# Nanobody changes at a helical face of Mediator subunit 11

The nanobody covered a helical surface on Mediator of RNA polymerase II transcription subunit 11 from Heteroscleromorpha, where methionines, a histidine and a tyrosine lay among lysines and aspartate. All structures and outcomes here were computed from models of the interface, and none was measured.

Target sequence: MSSTGVERIEKLQKIEQEIGMLLSHAADAIGELSKPNPAQEMVEYKTKDFLKSLETIEQDLSEQIVYLSRVSTTHTHEGSNYGAEKDFELLQLQTALAKKRLNH

Starting nanobody: QVQLVESGGGLVQAGDSLRLSCAASGRTFSDYAMAWFRQAPGKEREFVAAITSDGGGSYYADSVRGRFTISKDNAKNTVNLRMNSLKSEDTAIYYCAASLFESPDFIIRNPENLYWGQGTQVTVSS

Modelled complex:
């Protein structure tokens, strides 16, 4: 397995562990709510922890989606293409790039 | 990414008071909940006290409740543990810890997810 493949697996394993932690935070919040006399302050802290964990997962997962988009784009680019409408493909790409450069 | 340095340990007599301090360096100290743990010789590390990131809530192990007070000064990037009515059973290395998560249940159950200081020795002679 390549060093890049090992890095991808390690990052995905970290996200898996973060999801396990998210579930643990949710269980803690539900457990407090299930008590006969739930402490509102504890529910609030456990909910805050759940939301922090969710934010961490969103950030780490978004990084992997961006990486996969870049790898997919680079590997699907380019080939000599006999008989293909190269001019049309180039125009579409130039239009997408111009939109990105002008996009606010 | 936070670095923690404890101070204030030493040798005291039973019944005395002692104040431990933990200085934090690094970014966003105000985002961390802080805790103190201790480890007596031959025993596992145990929870002592925790304080929420904003300083609004504090939590104590049953063995120290009423005797120890945790406080947090976000302006000075420090957390303190004031220990009153010390007993020989309080003899241990005291560790400062930082957590991104607030609940004491998480802090107690997940020591591998915390940032740790080096510890300071507290010895209580009878």
């Amino acid at each position: 397995m390549s060093s890049t493949g090992v890095e991808r697996i390690e990052k995905l394993q970290k996200i898996e562990q973060e999801i396990g932690m998210l579930l643990s935070h949710a269980a803690d919040a539900i457990g407090e709510l299930s008590k006969p006399n739930p402490a509102q302050e504890m529910v609030e802290y456990k909910t805050k922890d759940f939301l922090k964990s969710l934010e961490t997962i969103e950030q780490d997962l978004s990084e992997q989606i961006v990486y996969l988009s870049r790898v997919s784009t680079t590997h699907t680019h380019e080939g000599s293409n006999y008989g293909a409408e190269k001019d049309f493909e180039l125009l579409q790409l130039q239009t997408a790039l111009a939109k990105k450069r002008l996009n606010h | 990414q936070v670095q923690l340095v404890e101070s204030g340990g030493g040798l005291v007599q039973a019944g005395d008071s002692l104040r431990l301090s933990c200085a934090a360096s690094g970014r966003t100290f105000s985002d961390y909940a802080m805790a103190w743990f201790r480890q007596a010789p031959g025993k596992e590390r145990e929870f002592v006290a925790a304080i929420t990131s904003d300083g609004g809530g504090s939590y104590y192990a049953d063995s120290v409740r009423g005797r120890f007070t945790i406080s947090k000064d976000n302006a000075k990037n420090t957390v303190n543990l004031r220990m009153n009515s010390l007993k020989s059973e309080d003899t241990a290395i005291y560790y400062c810890a930082a957590s991104l998560f607030e609940s004491p249940d998480f802090i107690i159950r997940n020591p591998e997810n915390l940032y740790w200081g080096q510890g300071t020795q507290v010895t209580v002679s009878s």

Residues were numbered sequentially along each chain, without an antibody numbering scheme. At the start, the binder's CDR3 loop made most of the contacts: Phe101 and Phe106 lay against target Met21 and His25, while Glu102 and Asp105 paired with target Lys48 and Lys46, respectively. A script chose the changes and made each mutant from the best design so far, called the working design.

## S53D

Put simply, S53D was predicted to make the binder stick more tightly. In CDR2, Ser53 had only grazed target Lys48, whereas Asp53 formed salt bridges with both Lys48 and Lys52. A carboxylate probably suited this positively charged patch. Binder Ser103 and Pro104 also gained contact with target Tyr45, while binder Tyr59 left target Met42. This mutant became the working design.

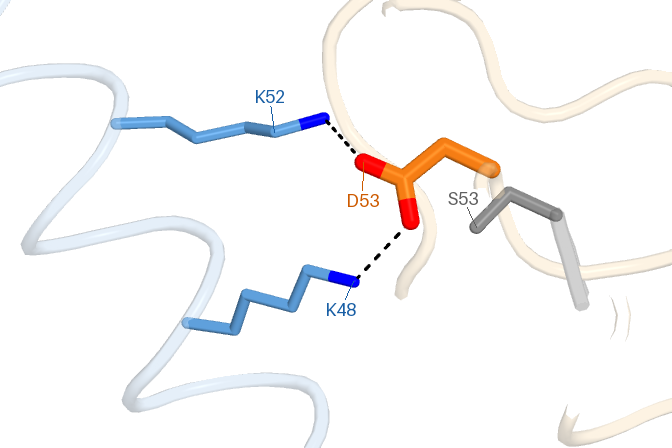
S53D with target Lys48 and Lys52, showing the old side chain in gray, the new one in orange and target residues in blue. Only one of the repeated predictions is pictured each time, with dashes for its possible hydrogen bonds; the description keeps to bonds found in a majority of the models.

## F106Y

For F106Y, predicted binding was about level with the working design. Like phenylalanine, tyrosine at this CDR3 position rested against target Met21 and His25, although binder Pro104 lost contact with target Tyr45. The shared ring seemed to do the work, with the hydroxyl adding little. Phe106 was kept.

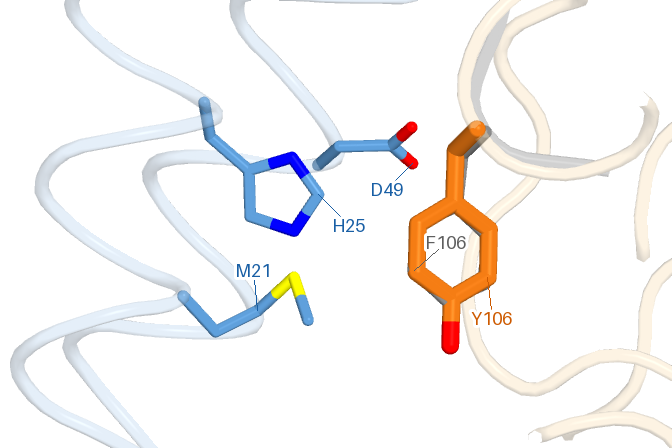
F106Y beside target Met21, His25 and Asp49.

## F101G, E102W and F106S

Together, F101G, E102W and F106S were a large predicted step back. The mutant could not be placed reliably on the target. It lacked both CDR3 rings that had covered target Met21 and His25, along with the carboxylate that had paired with target Lys48. Any of these losses could have mattered, and the changes were dropped.

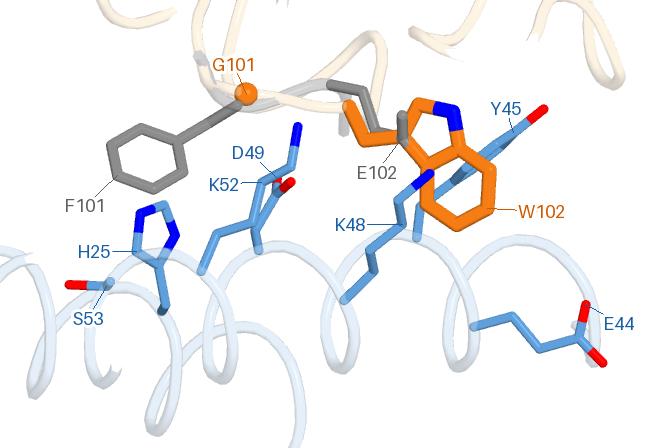
E102W and F101G laid onto the earlier pose, near target His25, Tyr45, Lys48 and Asp49.

## D31I, T52P and S103V

Modelled engagement of the target waned sharply with D31I, T52P and S103V, and the binder took a different pose. In CDR1, Ile31 traded Asp31's backbone hydrogen bond to target Lys52 for one to Lys48, and met target Glu44 and Tyr45. Binder Pro52 lost threonine's contact with target Tyr45. Binder Val103 lay against target Glu55, whereas serine had hydrogen-bonded to Asp49. The rearrangement could not be traced to one change, and none was kept.

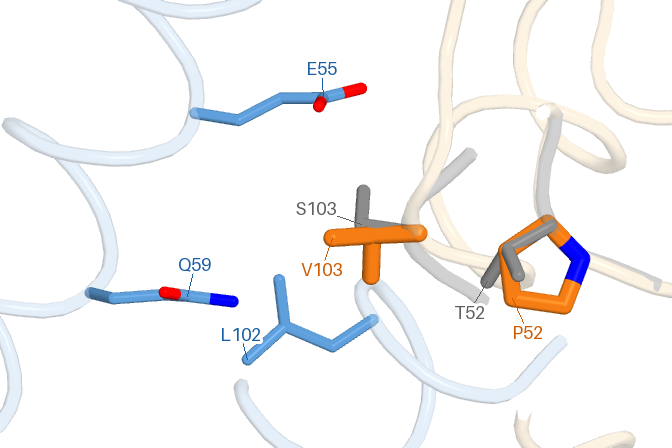
S103V and T52P, with the old binder laid onto the new pose and target Glu55, Gln59 and Leu102 drawn.

## G57N, F101P and P104R

When G57N, F101P and P104R were set against the working design, predicted binding strongly favored the working design. No dependable pose emerged. Proline removed the binder's broadly contacting Phe101 ring, arginine put a charge where Pro104 had met target Met42 and Tyr45, and asparagine added bulk where Gly57 had skimmed that tyrosine. Each was a plausible cause.

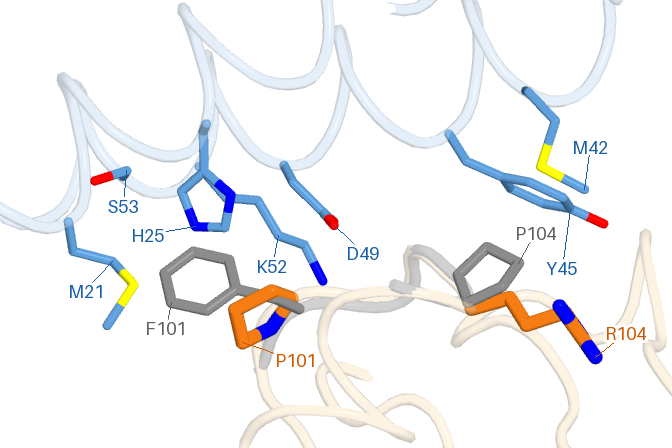
F101P and P104R laid onto the earlier pose, with target Met21, His25, Met42 and Tyr45.

## D54F, F101W and D105G

With D54F, F101W and D105G, the computed interaction was severely undermined, and the binder's placement became uncertain. The mutant lost Asp105, which had formed a salt bridge with target Lys46, and Asp54, which had brushed target Lys48. Less negative charge may have suited these lysines poorly, or tryptophan may have crowded the site of binder Phe101. The working design stood.

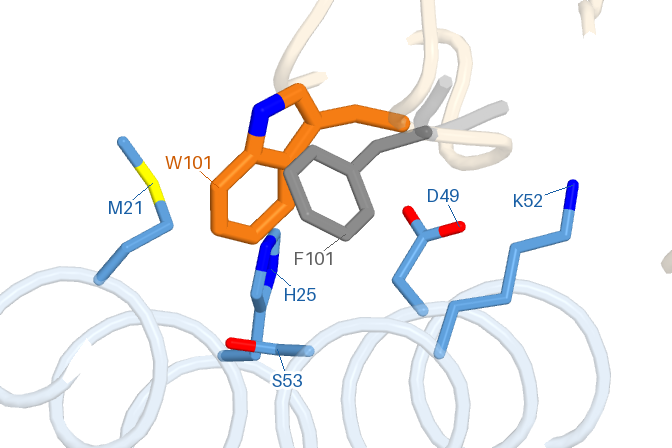
F101W laid onto the earlier pose, among target Met21, His25, Asp49, Lys52 and Ser53.

## T52H, S58T and F101Y

T52H, S58T and F101Y were predicted to make the binder stick less tightly. Binder His52 still met target Tyr45, while Thr58 lost serine's faint contact with it. Binder Tyr101 kept most of phenylalanine's partners but lost target Met21, perhaps because a hydroxyl fitted poorly beside that nonpolar side chain.

Elsewhere, binder Glu102 gained a salt bridge to target Lys52, and Tyr59 regained target Met42. However, binder Asp31 lost its backbone hydrogen bond, and Ser103 and Pro104 left target Tyr45. The mutant was set aside.

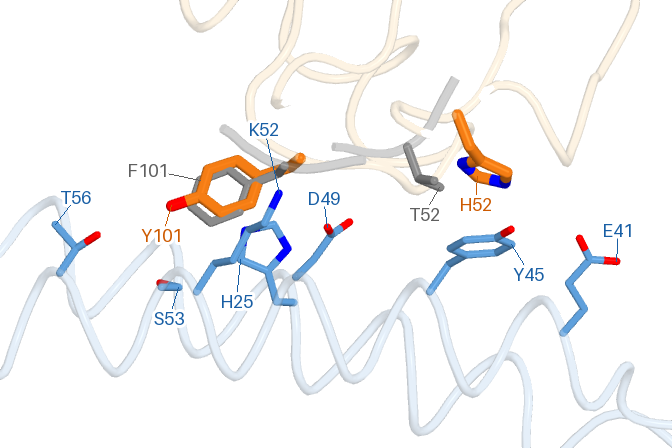
F101Y and T52H with target His25, Tyr45, Asp49, Lys52 and Ser53.

## L100F, S103A and R109K

For L100F, S103A and R109K, the binding prediction improved on the working design. In CDR3, Phe100 kept leucine's backbone hydrogen bond to target Lys52 and added packing against that residue, plausibly because a flat ring suits lysine's hydrocarbon stem. Binder Ala103 gave up serine's side-chain hydrogen bond to target Asp49, yet retained the backbone bond and the contacts with target Tyr45 and Lys46.

Neither arginine nor lysine at binder position 109 held a steady contact at this stage, and binder Tyr59 moved from target Tyr45 to Met42. No change could be credited alone. All three joined S53D in the new working design.

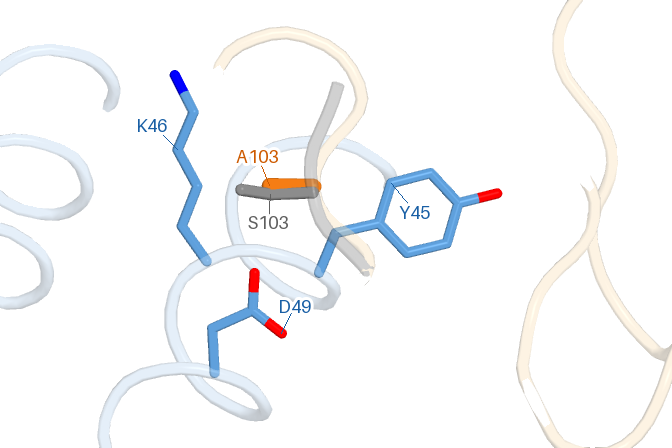
S103A beside target Tyr45, Lys46 and Asp49.

## F100E, F101H and E102Y

F100E, F101H and E102Y marked a steep regression in predicted binding. The model gave no trustworthy pose. Polar side chains replaced the binder rings that had lain against target Lys52 and Met21, and Tyr102 lacked the charge for a salt bridge to target Lys48. Packing and charge pairing probably both suffered, and the changes were discarded.

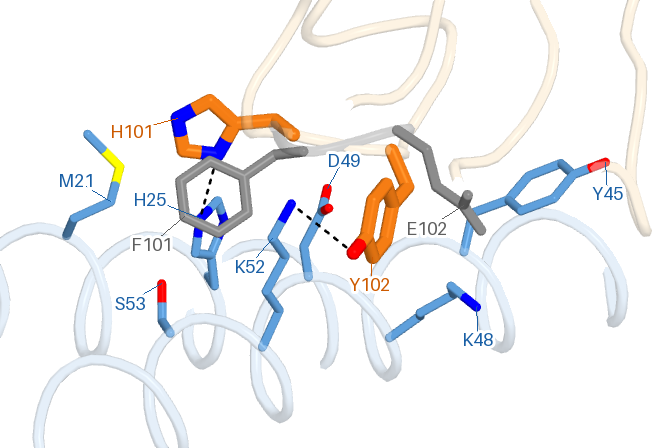
F101H and E102Y with target Met21, His25, Tyr45 and Lys48.

## Y59P, E102Y and P104T

Predicted engagement fell steeply in the Y59P, E102Y and P104T mutant, which found no convincing position on the target. Binder Tyr59 and Pro104 had both touched target Met42, so that patch was altered just as Glu102's salt bridge was removed. Adding one proline and removing another may also have reshaped the loops. None of this was carried forward.

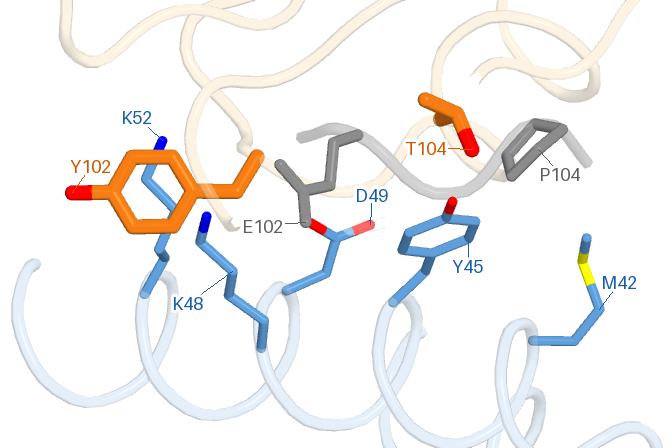
E102Y and P104T laid onto the earlier pose, near target Met42, Tyr45 and Lys48.

## G57S

Between G57S and the working design, the predicted advantage lay heavily with the working design. The mutant's pose was unresolved. Binder Gly57 had only skimmed target Tyr45, so the contacts did not explain the loss. CDR2 may have needed glycine's small size or backbone freedom, which would also fit the earlier mutant containing G57N.

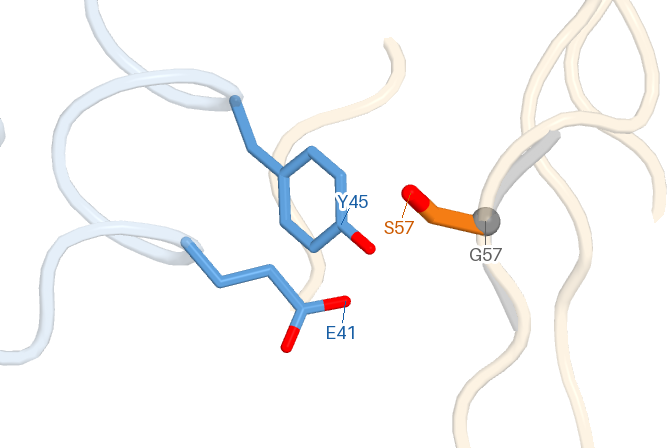
G57S laid onto the earlier pose, beside target Glu41 and Tyr45.

## F100W

F100W greatly undermined the modelled interaction. Binder Trp100 kept the backbone hydrogen bond and packing with target Lys52, and added a hydrogen bond to target Thr56. But the pose shifted: binder Tyr59 lost target Met42, and Ala103 and Pro104 lost target Tyr45. The larger ring seemed to gain its bond at the cost of packing elsewhere. Phe100 stayed.

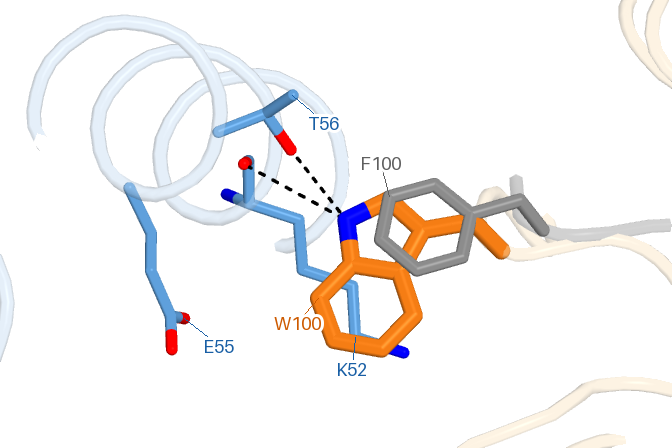
F100W with target Lys52, Glu55 and Thr56.

## F101Y, D105E and F106W

In short, F101Y, D105E and F106W were expected to make the binder hold far less tightly. Binder Glu105 preserved the salt bridge to target Lys46, and Trp106 still covered target Met21 and His25. Binder Tyr101 again lost target Met21, while Asp31 lost its bond to target Lys52 and Ala103 left target Tyr45. The repeat cast suspicion on Tyr101, though it was never tested alone. The mutant was dropped.

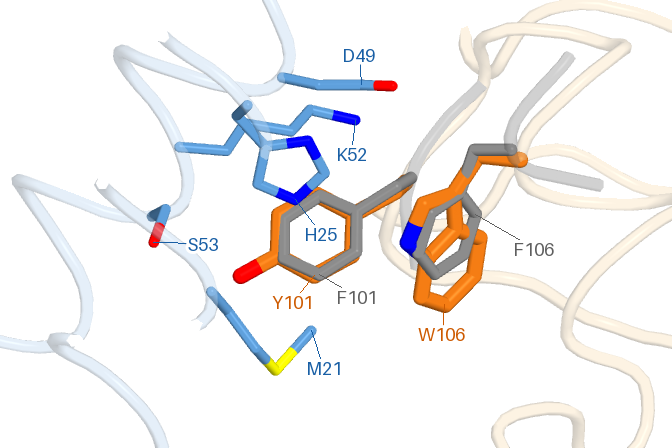
F101Y and F106W with target Met21, His25 and Asp49.

## F101L

The computed binding call for F101L was much weaker than for the working design, with no reliable pose. Binder Phe101 had reached from target Met21 and His25 across to Asp49, Lys52 and Ser53. Leucine is also nonpolar, but smaller and not flat, which suggested that hydrophobicity alone was insufficient. Phe101 was retained.

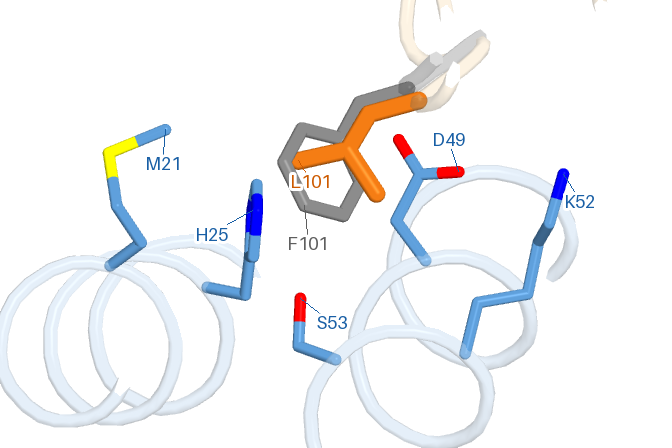
F101L among target Met21, His25, Asp49, Lys52 and Ser53.

## T52W, F100D and E102R

T52W, F100D and E102R amounted to a major predicted setback, and the complex could not be modelled with confidence. Binder Arg102 reversed the charge facing target Lys48, probably causing repulsion. Asp100 removed the ring beside target Lys52, and Trp52 added bulk where threonine had met target Tyr45. These effects could not be separated, and the working design remained.

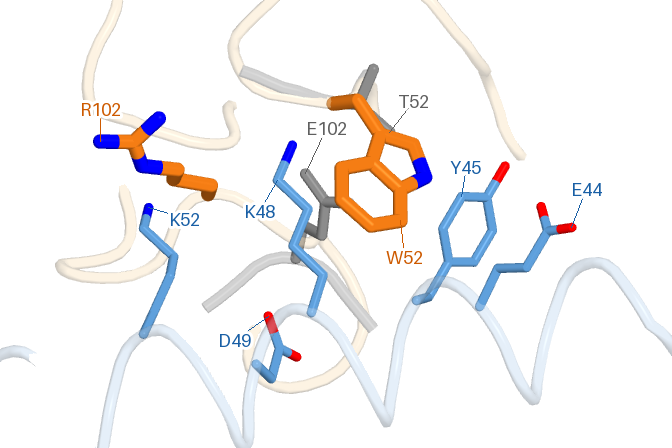
E102R and T52W laid onto the earlier pose, near target Glu44, Tyr45 and Lys48.

## F101I

With F101I, computed engagement of the target dropped sharply, and no credible pose was found. Branched isoleucine probably could not span the surface from target Met21 to Ser53 as the binder's ring had. This agreed with the leucine result, and Phe101 again stayed.

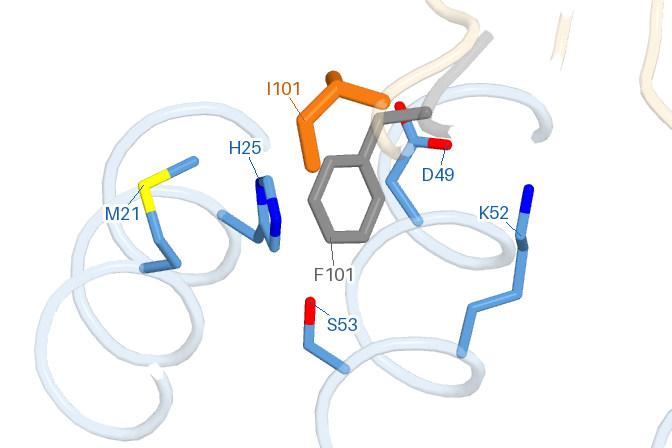
F101I with target Met21, His25, Asp49, Lys52 and Ser53.

## P104K

P104K trailed the working design by a wide margin in predicted binding, and its placement was unclear. Binder Pro104 had nestled against target Met42 and Tyr45. A long, charged lysine likely suited that patch poorly and may have loosened CDR3, consistent with the earlier mutant containing P104R. Proline was kept.

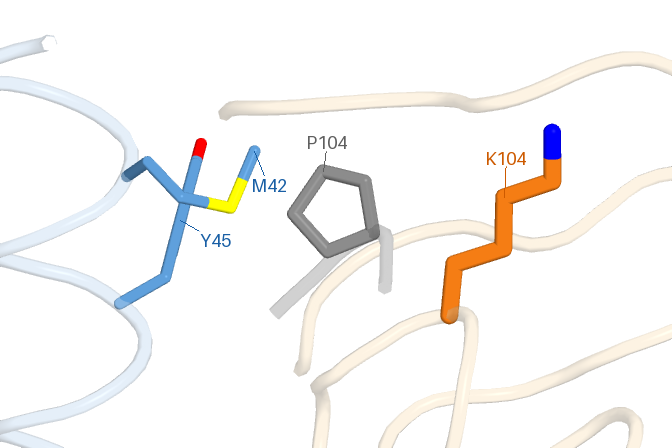
P104K beside target Met42 and Tyr45.

## D31F

Owing to D31F, the predicted interaction was badly weakened, leaving no well-supported pose. Binder Asp31 had reached target Lys52 through a backbone hydrogen bond, which alone did not explain the result. Its negative charge may have helped near the target's lysines, a reading that also fitted the mutant containing D31I. Asp31 stayed.

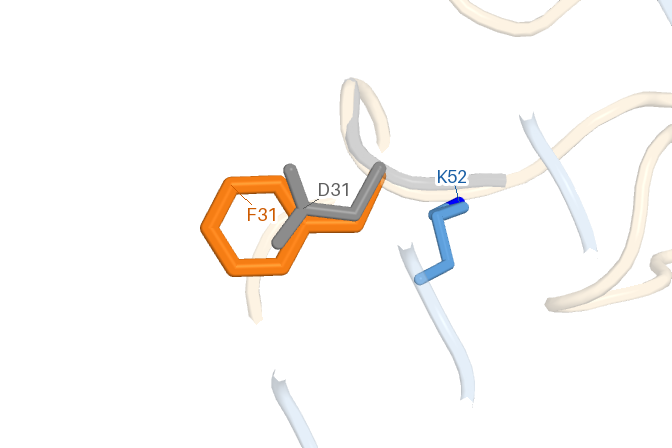
D31F laid onto the earlier pose, next to target Lys52.

## The final design

The best design carried S53D, L100F, S103A and R109K. It was predicted to bind far better than the starting nanobody, with moderate confidence in the modelled interface.

Final nanobody: QVQLVESGGGLVQAGDSLRLSCAASGRTFSDYAMAWFRQAPGKEREFVAAITDDGGGSYYADSVRGRFTISKDNAKNTVNLRMNSLKSEDTAIYYCAASFFEAPDFIIKNPENLYWGQGTQVTVSS

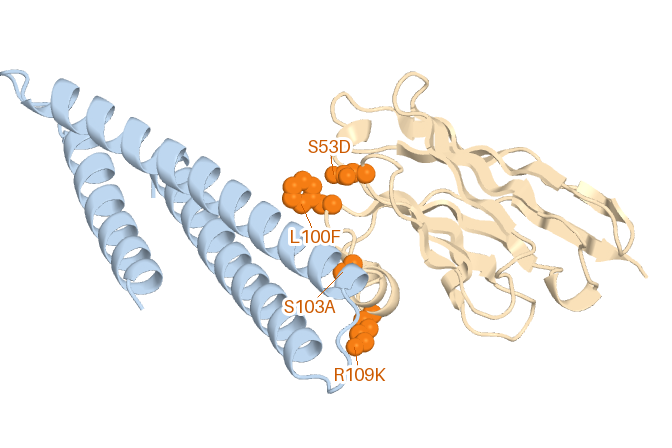
The final complex, with the target in pale blue, the binder in pale orange and side chains that differ from the start as orange spheres.

## What the target wanted from a binder

The predictions favored an aromatic CDR3 core flanked by acidic residues. Binder Phe101 was central, spanning the surface from target Met21 and His25 to Ser53. Binder position 106 accepted phenylalanine or tyrosine, and Phe100 fitted against target Lys52, although its benefit was never isolated. Binder Asp53, Glu102 and Asp105 supplied carboxylates for the target's Lys46, Lys48 and Lys52 patch, and S53D was the only change that helped when tested alone.

Around target Met42 and Tyr45, the models favored the binder's compact Thr52, Ala103 and Pro104, alongside Tyr59. Backbone hydrogen bonds linked binder positions 102 and 103 to target Asp49, and a hydroxyl at 103 appeared dispensable.

On the binder, the predictions argued against leucine or isoleucine at 101, tryptophan at 100, lysine at 104, serine at 57 and phenylalanine at 31. Every mutant that replaced Glu102 also fared much worse, though always with other changes present. Overall, they favored matching the target's lysines with negative charge while preserving ring size and loop shape, even at positions with little direct contact.